# Reshaping a nanobody interface on a Bacteroidales transcriptional regulator

The target was a transcriptional regulator from Bacteroidales, and the sequence used may be only one domain of it. The binder was a nanobody, a single antibody domain that grips mainly through three loops, CDR1 to CDR3. Every structure and every binding outcome described here was computed; nothing was measured in a laboratory.

Target sequence: MEQKMIFITYNQAYHDIIIRLLSRYNLRGYTYWETVRGCGSDTGEPHLGTHAWPTLNGALMVVCPSEKMKTIMDALRILDAATPDQGLRAFVWNIEQTI

Starting nanobody: QVQLVESGGGPVEAGGSLRLSCAASGRTSGINGMAWFRQAPGKEREFLSVLNLGSGKPSIADSVKGRFTMSRDPAKITVYLQMNGLKPEDTAVYYCAAISKESVNTGDGLGGANDWGQGTQVTVSS

The two are predicted to dock like this:
Amino acid sequence: MEQKMIFITYNQAYHDIIIRLLSRYNLRGYTYWETVRGCGSDTGEPHLGTHAWPTLNGALMVVCPSEKMKTIMDALRILDAATPDQGLRAFVWNIEQTI
Amino acid sequence: QVQLVESGGGPVEAGGSLRLSCAASGRTSGINGMAWFRQAPGKEREFLSVLNLGSGKPSIADSVKGRFTMSRDPAKITVYLQMNGLKPEDTAVYYCAAISKESVNTGDGLGGANDWGQGTQVTVSS
Repeated sequence: MEQKMIFITYNQAYHDIIIRLLSRYNLRGYTYWETVRGCGSDTGEPHLGTHAWPTLNGALMVVCPSEKMKTIMDALRILDAATPDQGLRAFVWNIEQTI
Repeated sequence: QVQLVESGGGPVEAGGSLRLSCAASGRTSGINGMAWFRQAPGKEREFLSVLNLGSGKPSIADSVKGRFTMSRDPAKITVYLQMNGLKPEDTAVYYCAAISKESVNTGDGLGGANDWGQGTQVTVSS
């Protein structure tokens, strides 16, 4: 079965919501970075973890069967629409080989 | 309870256009966004688009991007789905759904099944 990589960046406070979403669709094989820093052009607020900009992001990558990719991306679109200005981004790319 | 009423469906020739609307009434204070889905006979419900009611920014499923657009009436809780270049495979019942704050906070999914309209039939003929 063909697989995709989904890479998600999000407001760190939403990590548990992201994990619940993945678990709901039976995606349990992920790697995440607890704390990353970023500045999103779409939100206008940087997430740098400073006194002026105290918010931080998390990031996560998950291997997803191609047949689940549309469902996951659509769920992320809905989550993003319900929580604007939280810096949720998701990217999909092909996996050429994996072990 | 929130009530959602879809309208604007009907027969249309292939290549044609339709504009669906969904008006929300009743207990609307908990609604963060509104979404469009469709269900063709014998198929599962398919996500089409969602719009945040605060920002007005839509997000469209890749399968219909470029043909379908979503918008809202800022004066009332009403959203629209503009469907262009319609094809016979777009034949389905189109549903409006409310996205609640509860869904965001619990991570339980997409707006809850309880917040759906009755649907409006779109039939695309060749």

Residues are numbered sequentially along each chain as shown. The site on the target was largely helical. One stretch, around Arg24, faced the nanobody's CDR3. Another, running from Asp74 to Ala82, offered a greasy strip (Ala75, Ile78, Ala81, Ala82) edged by charged Asp74 and Arg77.

In the starting model, the binder's Phe47 lay against the target's Asp74, Arg77 and Ile78, while its Val50 touched Ala81. The binder's Asn52 hydrogen-bonded through its side chain to the backbone of Ala81, and its Asp62 formed a salt bridge with Arg77. From CDR3, Leu110 covered the target's Ala75 and Ile78, Val104 met Ala82, and the backbone of Gly107 hydrogen-bonded to Arg24. This design was the first baseline.

## Val50Leu + Gly109Gln

Note on Val50Leu + Gly109Gln: predicted binding went down, by a large margin, and the baseline stood. Val50, in CDR2, had rested on the target's Ala81, while Gly109, in CDR3, only grazed Arg24. With both replaced, the model offered no trustworthy placement of the binder, so no new contacts can be read. The larger leucine may have crowded the spot beside Ala81, but the pair was not separated.

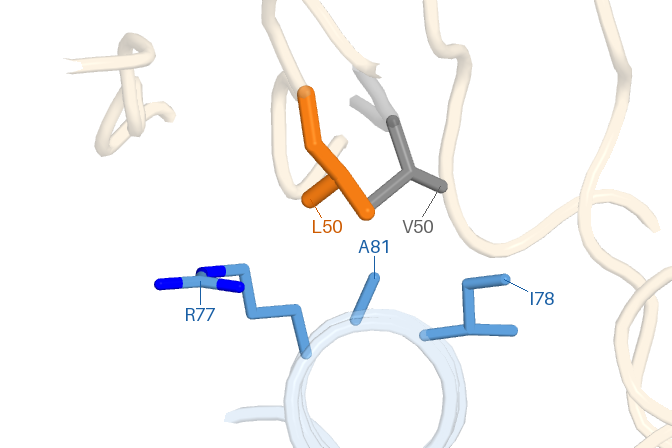
Close-up of Val50Leu with the target's Arg77, Ile78 and Ala81; the old side chain is gray, the new one orange and the target's residues blue. The close-ups each come from a single predicted structure, whose polar contacts are dashed; the description keeps to bonds found in a majority of the models.

## Asp108Gly + Gly109Arg

After Asp108Gly + Gly109Arg, the binder was predicted to hold on to the target about as tightly as the baseline did, so the baseline was kept. Both CDR3 residues had made only slight contact with the target's Arg24. Gly108 still did, and Arg109 found no lasting partner. The small effect probably reflects how little either position contributed in this pose.

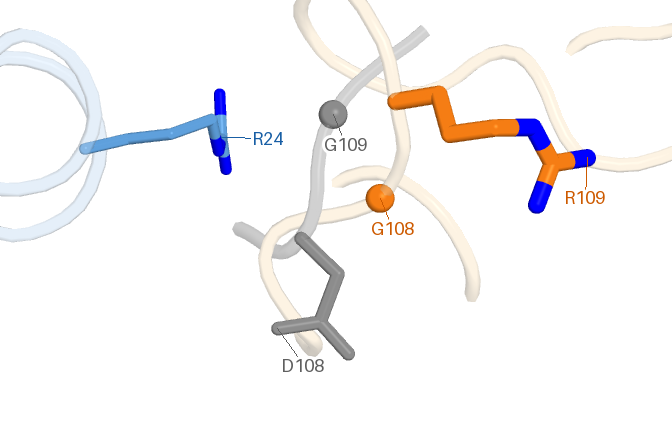
Close-up of Gly109Arg and Asp108Gly with the target's Arg24.

## Gly107Tyr + Leu110Met

Given Gly107Tyr + Leu110Met, the binder would likely bind the target far worse, and the baseline was unchanged. Gly107 had supplied a backbone hydrogen bond to the target's Arg24, and Leu110 had covered Ala75 and Ile78. The variant had no dependable predicted pose, so the fate of those contacts is unknown. Tyrosine's bulk in place of glycine is one plausible cause, though the methionine was never tested alone.

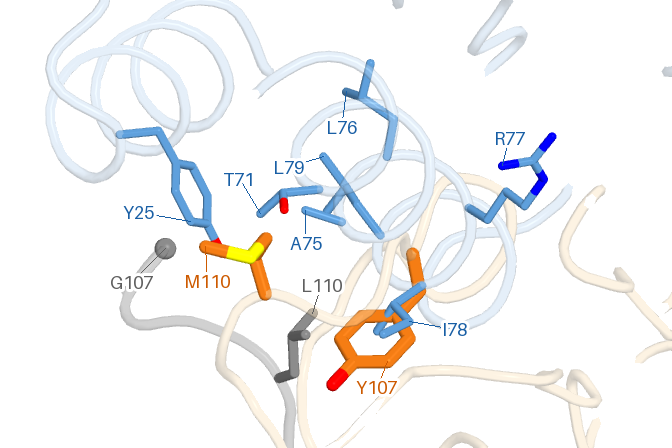
Close-up of Leu110Met and Gly107Tyr, the variant laid onto the earlier design's pose, with the target's Tyr25, Thr71, Ala75, Leu76, Arg77, Ile78 and Leu79.

## Gly107Lys

Note on Gly107Lys: predicted binding stayed put, and the baseline remained in place. The backbone of residue 107 kept its hydrogen bond to the target's Arg24 after the substitution. That bond does not depend on a particular side chain, which may be why lysine was tolerated. The lysine side chain itself added no recorded contact.

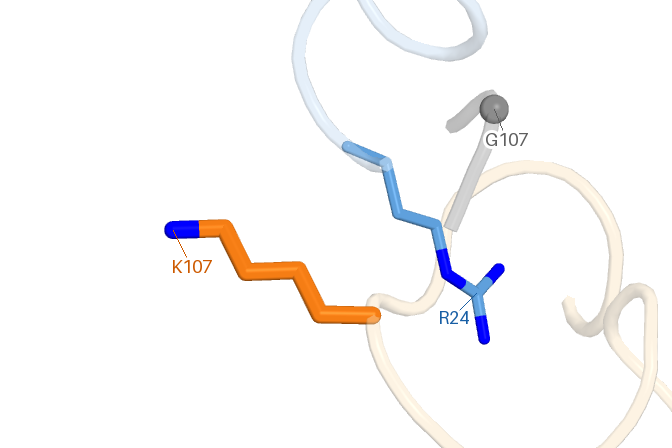
Close-up of Gly107Lys, the old binder laid onto the new pose, with the target's Arg24.

## Val50Lys

After Val50Lys, the binder was predicted to hold on to the target much more loosely than the baseline did, so the substitution was dropped. Valine had set a compact, nonpolar side chain against the target's Ala81. With lysine, the model no longer settled on a reliable pose. A longer, charged side chain was probably a poor match for this small, greasy contact.

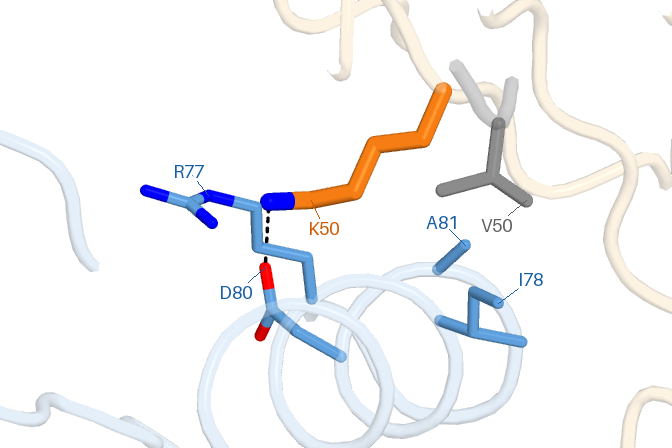
Close-up of Val50Lys with the target's Arg77, Ile78, Asp80 and Ala81.

## Gly109Val + Asn114Leu

Given Gly109Val + Asn114Leu, the binder would likely bind the target better, and this variant became the new baseline. Val109 now lay against the target's Ala75 and Ile78, where Gly109 had only brushed Arg24. Nearby, the binder's Asp108 settled against Arg24 and its Leu110 reached Tyr25. Residue 114 had no lasting target contact before or after. The new nonpolar contact at 109 may explain the gain, but the two substitutions were not tested apart.

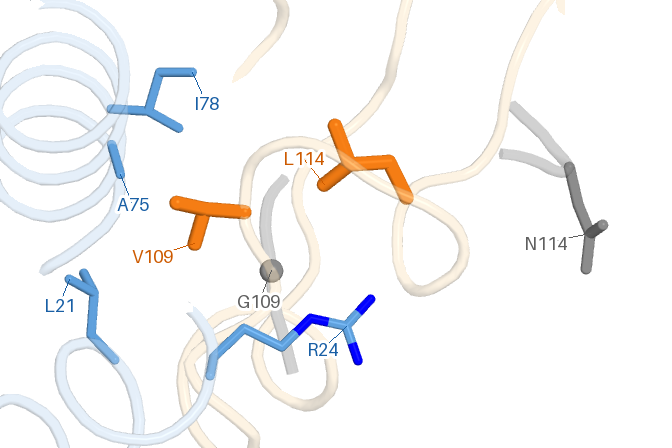
Close-up of Gly109Val and Asn114Leu with the target's Leu21, Arg24, Ala75 and Ile78.

## Val104Leu + Asp108Met

Note on Val104Leu + Asp108Met: predicted binding went down, and the baseline held. Val104 had touched the target's Ile17, Ala82 and Thr83; Leu104 kept Ala82 but exchanged the other two for Leu79. Asp108 had formed a salt bridge with Arg24, whereas Met108 could only lie against Arg24 and Tyr25. The binder's Leu110 also lost its contact with Thr71. Loss of the charge pairing may have contributed, though both positions changed together.

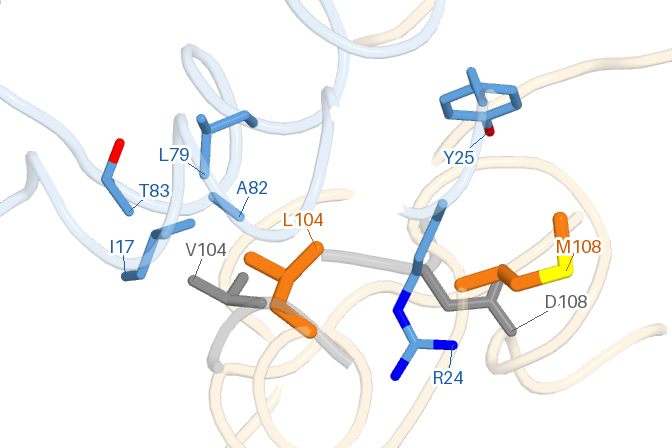
Close-up of Val104Leu and Asp108Met with the target's Ile17, Arg24, Tyr25, Leu79, Ala82 and Thr83.

## Asn105Glu

After Asn105Glu, the binder was predicted to hold on to the target about as tightly as the baseline did, and the baseline was retained. Residue 105, in CDR3, contacted the target's Arg20 through a backbone hydrogen bond, which survived the substitution. The new acid made no recorded salt bridge with that arginine. The unchanged backbone contact probably accounts for the flat result.

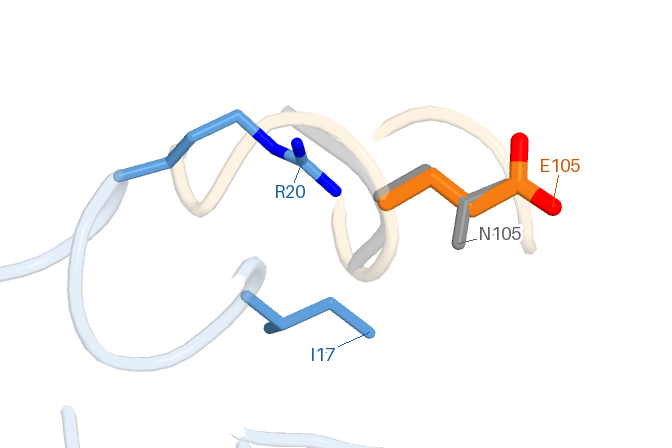
Close-up of Asn105Glu with the target's Ile17 and Arg20.

## Asn52Leu + Asp108Tyr

Given Asn52Leu + Asp108Tyr, the binder would likely bind the target far worse, so neither substitution was carried forward. Asn52, in CDR2, lost its side-chain hydrogen bond to the backbone of the target's Ala81; Leu52 had only nonpolar contact with Ala81 and Ala82. Tyr108 hydrogen-bonded to Arg24 but could not replace the aspartate's salt bridge. The binder's Asn32 also left Ala82. The lost polar contacts may be to blame, in proportions this round cannot settle.

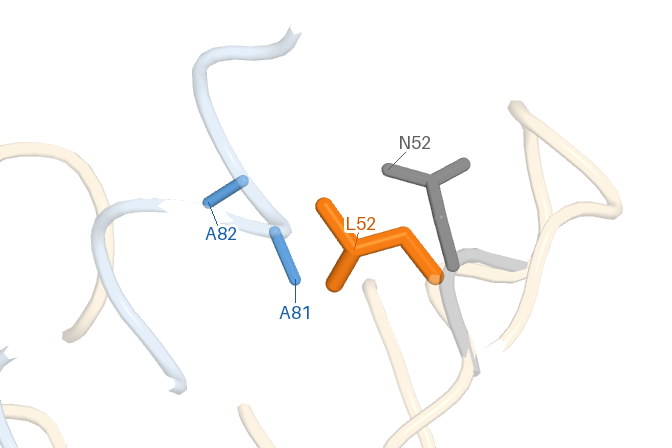
Close-up of Asn52Leu, the old binder laid onto the new pose, with the target's Ala81 and Ala82.

## Asn52Met + Ser59Glu

Note on Asn52Met + Ser59Glu: predicted binding went down, again by a large margin, and the baseline survived. Met52 touched Ala81 and Ala82 but, like leucine, gave up the hydrogen bond to the backbone of Ala81. Ser59 had hydrogen-bonded to the target's Arg77; Glu59 instead sat near Asp80, a residue of like charge. The binder's Asn32 lost its contacts with Ala82, and a new salt bridge from its Glu46 to the target's Lys70 did not make up the difference. Repulsion at Asp80 and the missing hydrogen bonds are both plausible contributors.

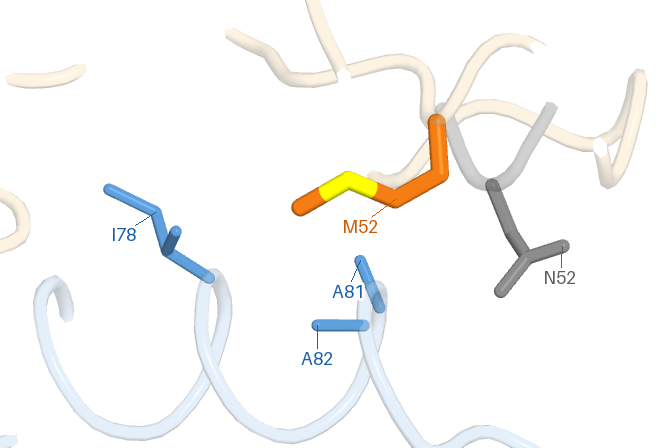
Close-up of Asn52Met with the target's Ile78, Ala81 and Ala82.

## Gly33Leu

After Gly33Leu, the binder was predicted to hold on to the target more tightly than the baseline did, and it became the new baseline. Gly33, in CDR1, had made no lasting contact. Leu33 lay across the target's Ile78, Ala81 and Ala82, while the binder's Thr106 gained a hydrogen bond to Arg24. There were costs: the binder's Asn32 lost its contacts with Ala82, and its Ile99 left Ile78. The added nonpolar surface probably outweighed them.

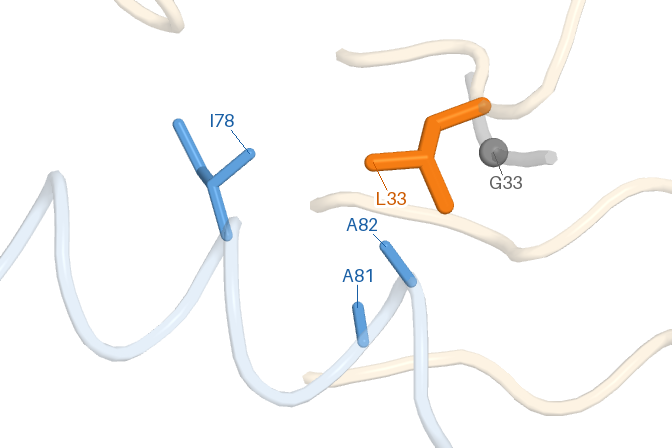
Close-up of Gly33Leu with the target's Ile78, Ala81 and Ala82.

## Val109Asp

Given Val109Asp, the binder would likely bind the target far worse, and the baseline stayed as it was. Val109 had covered the target's Ala75 and Ile78; Asp109 turned up against Arg24 instead, without a recorded salt bridge. The binder's Ser59 lost its hydrogen bond to Arg77, and the backbone of Thr106 shifted its hydrogen bond from Arg24 to Arg20. Trading a nonpolar side chain for a charged one probably cost more at the greasy patch than proximity to Arg24 returned.

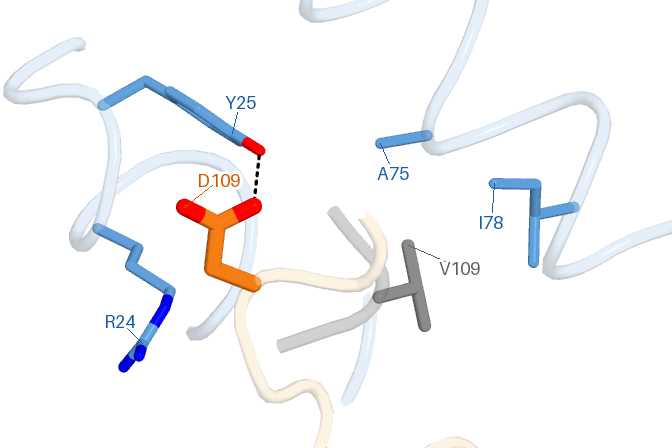
Close-up of Val109Asp with the target's Arg24, Tyr25, Ala75 and Ile78.

## Asn105Pro + Thr106Ala

Note on Asn105Pro + Thr106Ala: predicted binding went down, and the baseline was kept. Pro105 preserved the backbone hydrogen bond to the target's Arg20. Ala106 likewise kept a backbone hydrogen bond to Arg24, but lacked the threonine hydroxyl and lost the side-chain one. That loss may have mattered, although an effect of proline on the loop cannot be excluded.

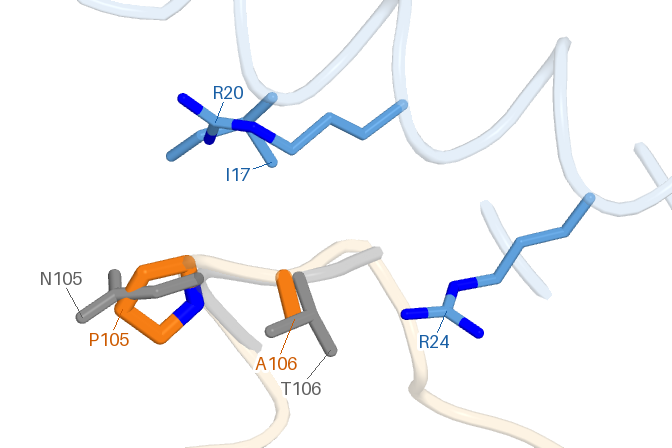
Close-up of Thr106Ala and Asn105Pro with the target's Ile17, Arg20 and Arg24.

## Val104Thr + Gly107Ile

After Val104Thr + Gly107Ile, the binder was predicted to hold on to the target more loosely than the baseline did, so the baseline went on unchanged. Thr104 still touched the target's Ala82, and Ile107 gained contact with Ile17, Arg20 and Leu21. Meanwhile, the binder's Thr106 lost both hydrogen bonds to Arg24, and its Asp108 lost contact with the same residue. The new nonpolar contacts apparently did not repay those losses around Arg24.

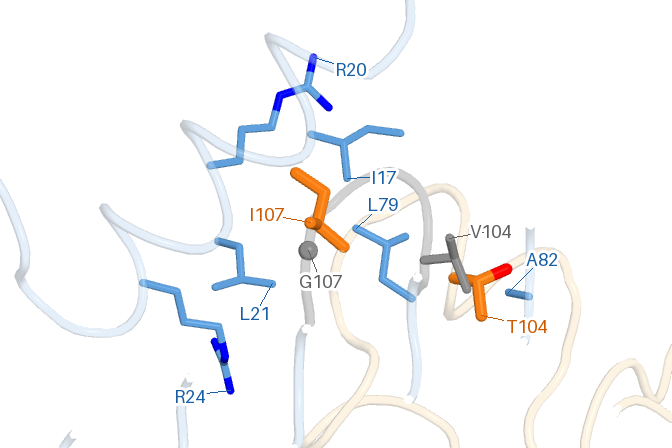
Close-up of Gly107Ile and Val104Thr with the target's Ile17, Arg20, Leu21, Arg24, Leu79 and Ala82.

## Ser59Gly + Leu110Asp

Given Ser59Gly + Leu110Asp, the binder would likely bind the target better, and the pair was carried forward as the new baseline. Gly59 gave up the contacts with the target's Arg77, and Asp110 gave up those with Thr71, Ala75 and Ile78. In return, Asp110 formed a salt bridge with Arg24 and a hydrogen bond to Tyr25. Elsewhere, the binder's Glu46 paired with Lys70, and its Lys57 hydrogen-bonded to the backbone of Asp80. Thr106 lost its hydrogen bonds to Arg24. The new opposite-charge pairings may explain the gain, but credit cannot be divided between the substitutions.

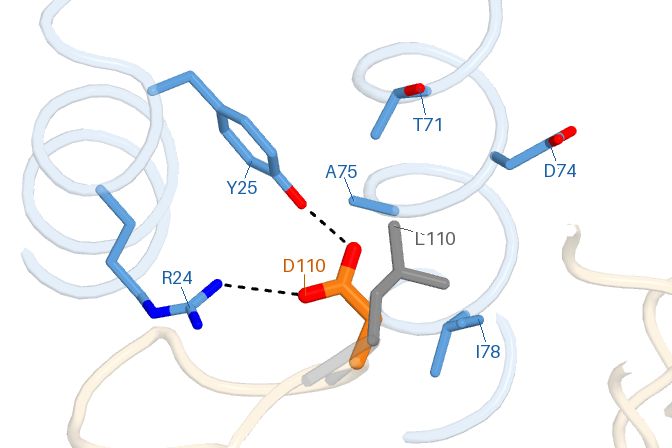
Close-up of Leu110Asp with the target's Arg24, Tyr25, Thr71, Asp74, Ala75 and Ile78.

## Asn105Trp + Gly112Arg

Note on Asn105Trp + Gly112Arg: predicted binding stayed put, and the baseline was not replaced. Trp105 kept the backbone hydrogen bond to the target's Arg20 and added side-chain contact with it. Arg112 had no lasting partner, where Gly112 had only grazed Arg24. The binder's Lys57 also gained a hydrogen bond to Thr83. The contacts alone do not explain why these additions brought no predicted benefit.

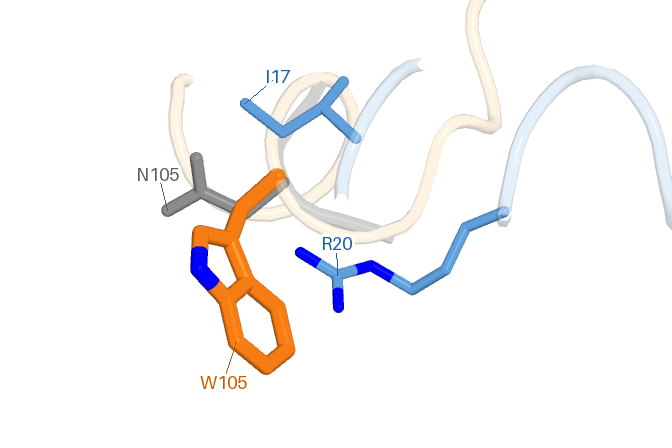
Close-up of Asn105Trp with the target's Ile17 and Arg20.

## The best design

The overall best was the baseline carrying Gly33Leu, Ser59Gly, Gly109Val, Leu110Asp and Asn114Leu. It was predicted to bind far better than the starting nanobody, with a confidently modelled interface.

Final nanobody: QVQLVESGGGPVEAGGSLRLSCAASGRTSGINLMAWFRQAPGKEREFLSVLNLGSGKPGIADSVKGRFTMSRDPAKITVYLQMNGLKPEDTAVYYCAAISKESVNTGDVDGGALDWGQGTQVTVSS

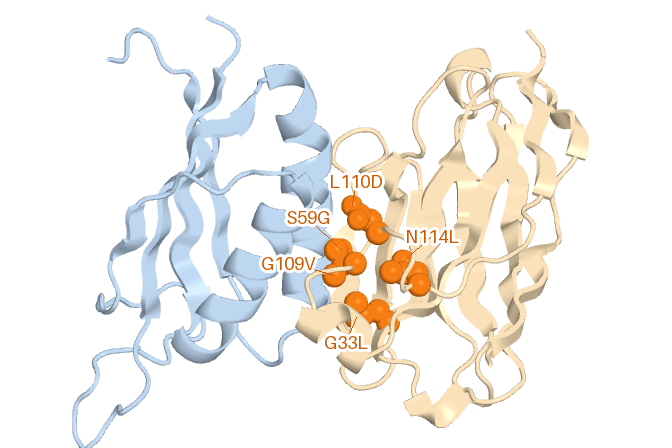
The whole final complex, target pale blue and binder pale orange, with the side chains that differ from the start shown as orange spheres.

## What this target wants from a binder

The predictions favored nonpolar side chains over the target's Ala75–Ile78–Ala81–Ala82 strip. Leucine at binder position 33 has the clearest support, having been tested alone. Valine at 109 arrived with a partner, but its replacement by aspartate, alone, was strongly unfavorable. At 50, compact valine was the best choice tried: lysine failed alone, and leucine failed alongside another substitution.

Around the target's Arg24, the predictions favored acids at binder positions 108 and 110. Both cases carry doubt, because neither position was varied alone, and losing Asp108 cost little before the loop settled against Arg24. An acid was not helpful everywhere nearby, as position 109 showed.

Asn52 is best kept for its side-chain hydrogen bond to the backbone of Ala81. Both nonpolar replacements fared badly, though each had company. Glutamate at 59, close to the target's Asp80, is also best avoided, with the same caution; glycine there was compatible with a gain.

Positions 105 and 107 met the target largely through their backbones. Glutamate at 105 and lysine at 107 changed little, and no substitution at either position brought a predicted improvement. Valine at 104 remains the safer choice, since both variants containing a replacement were predicted to be weaker.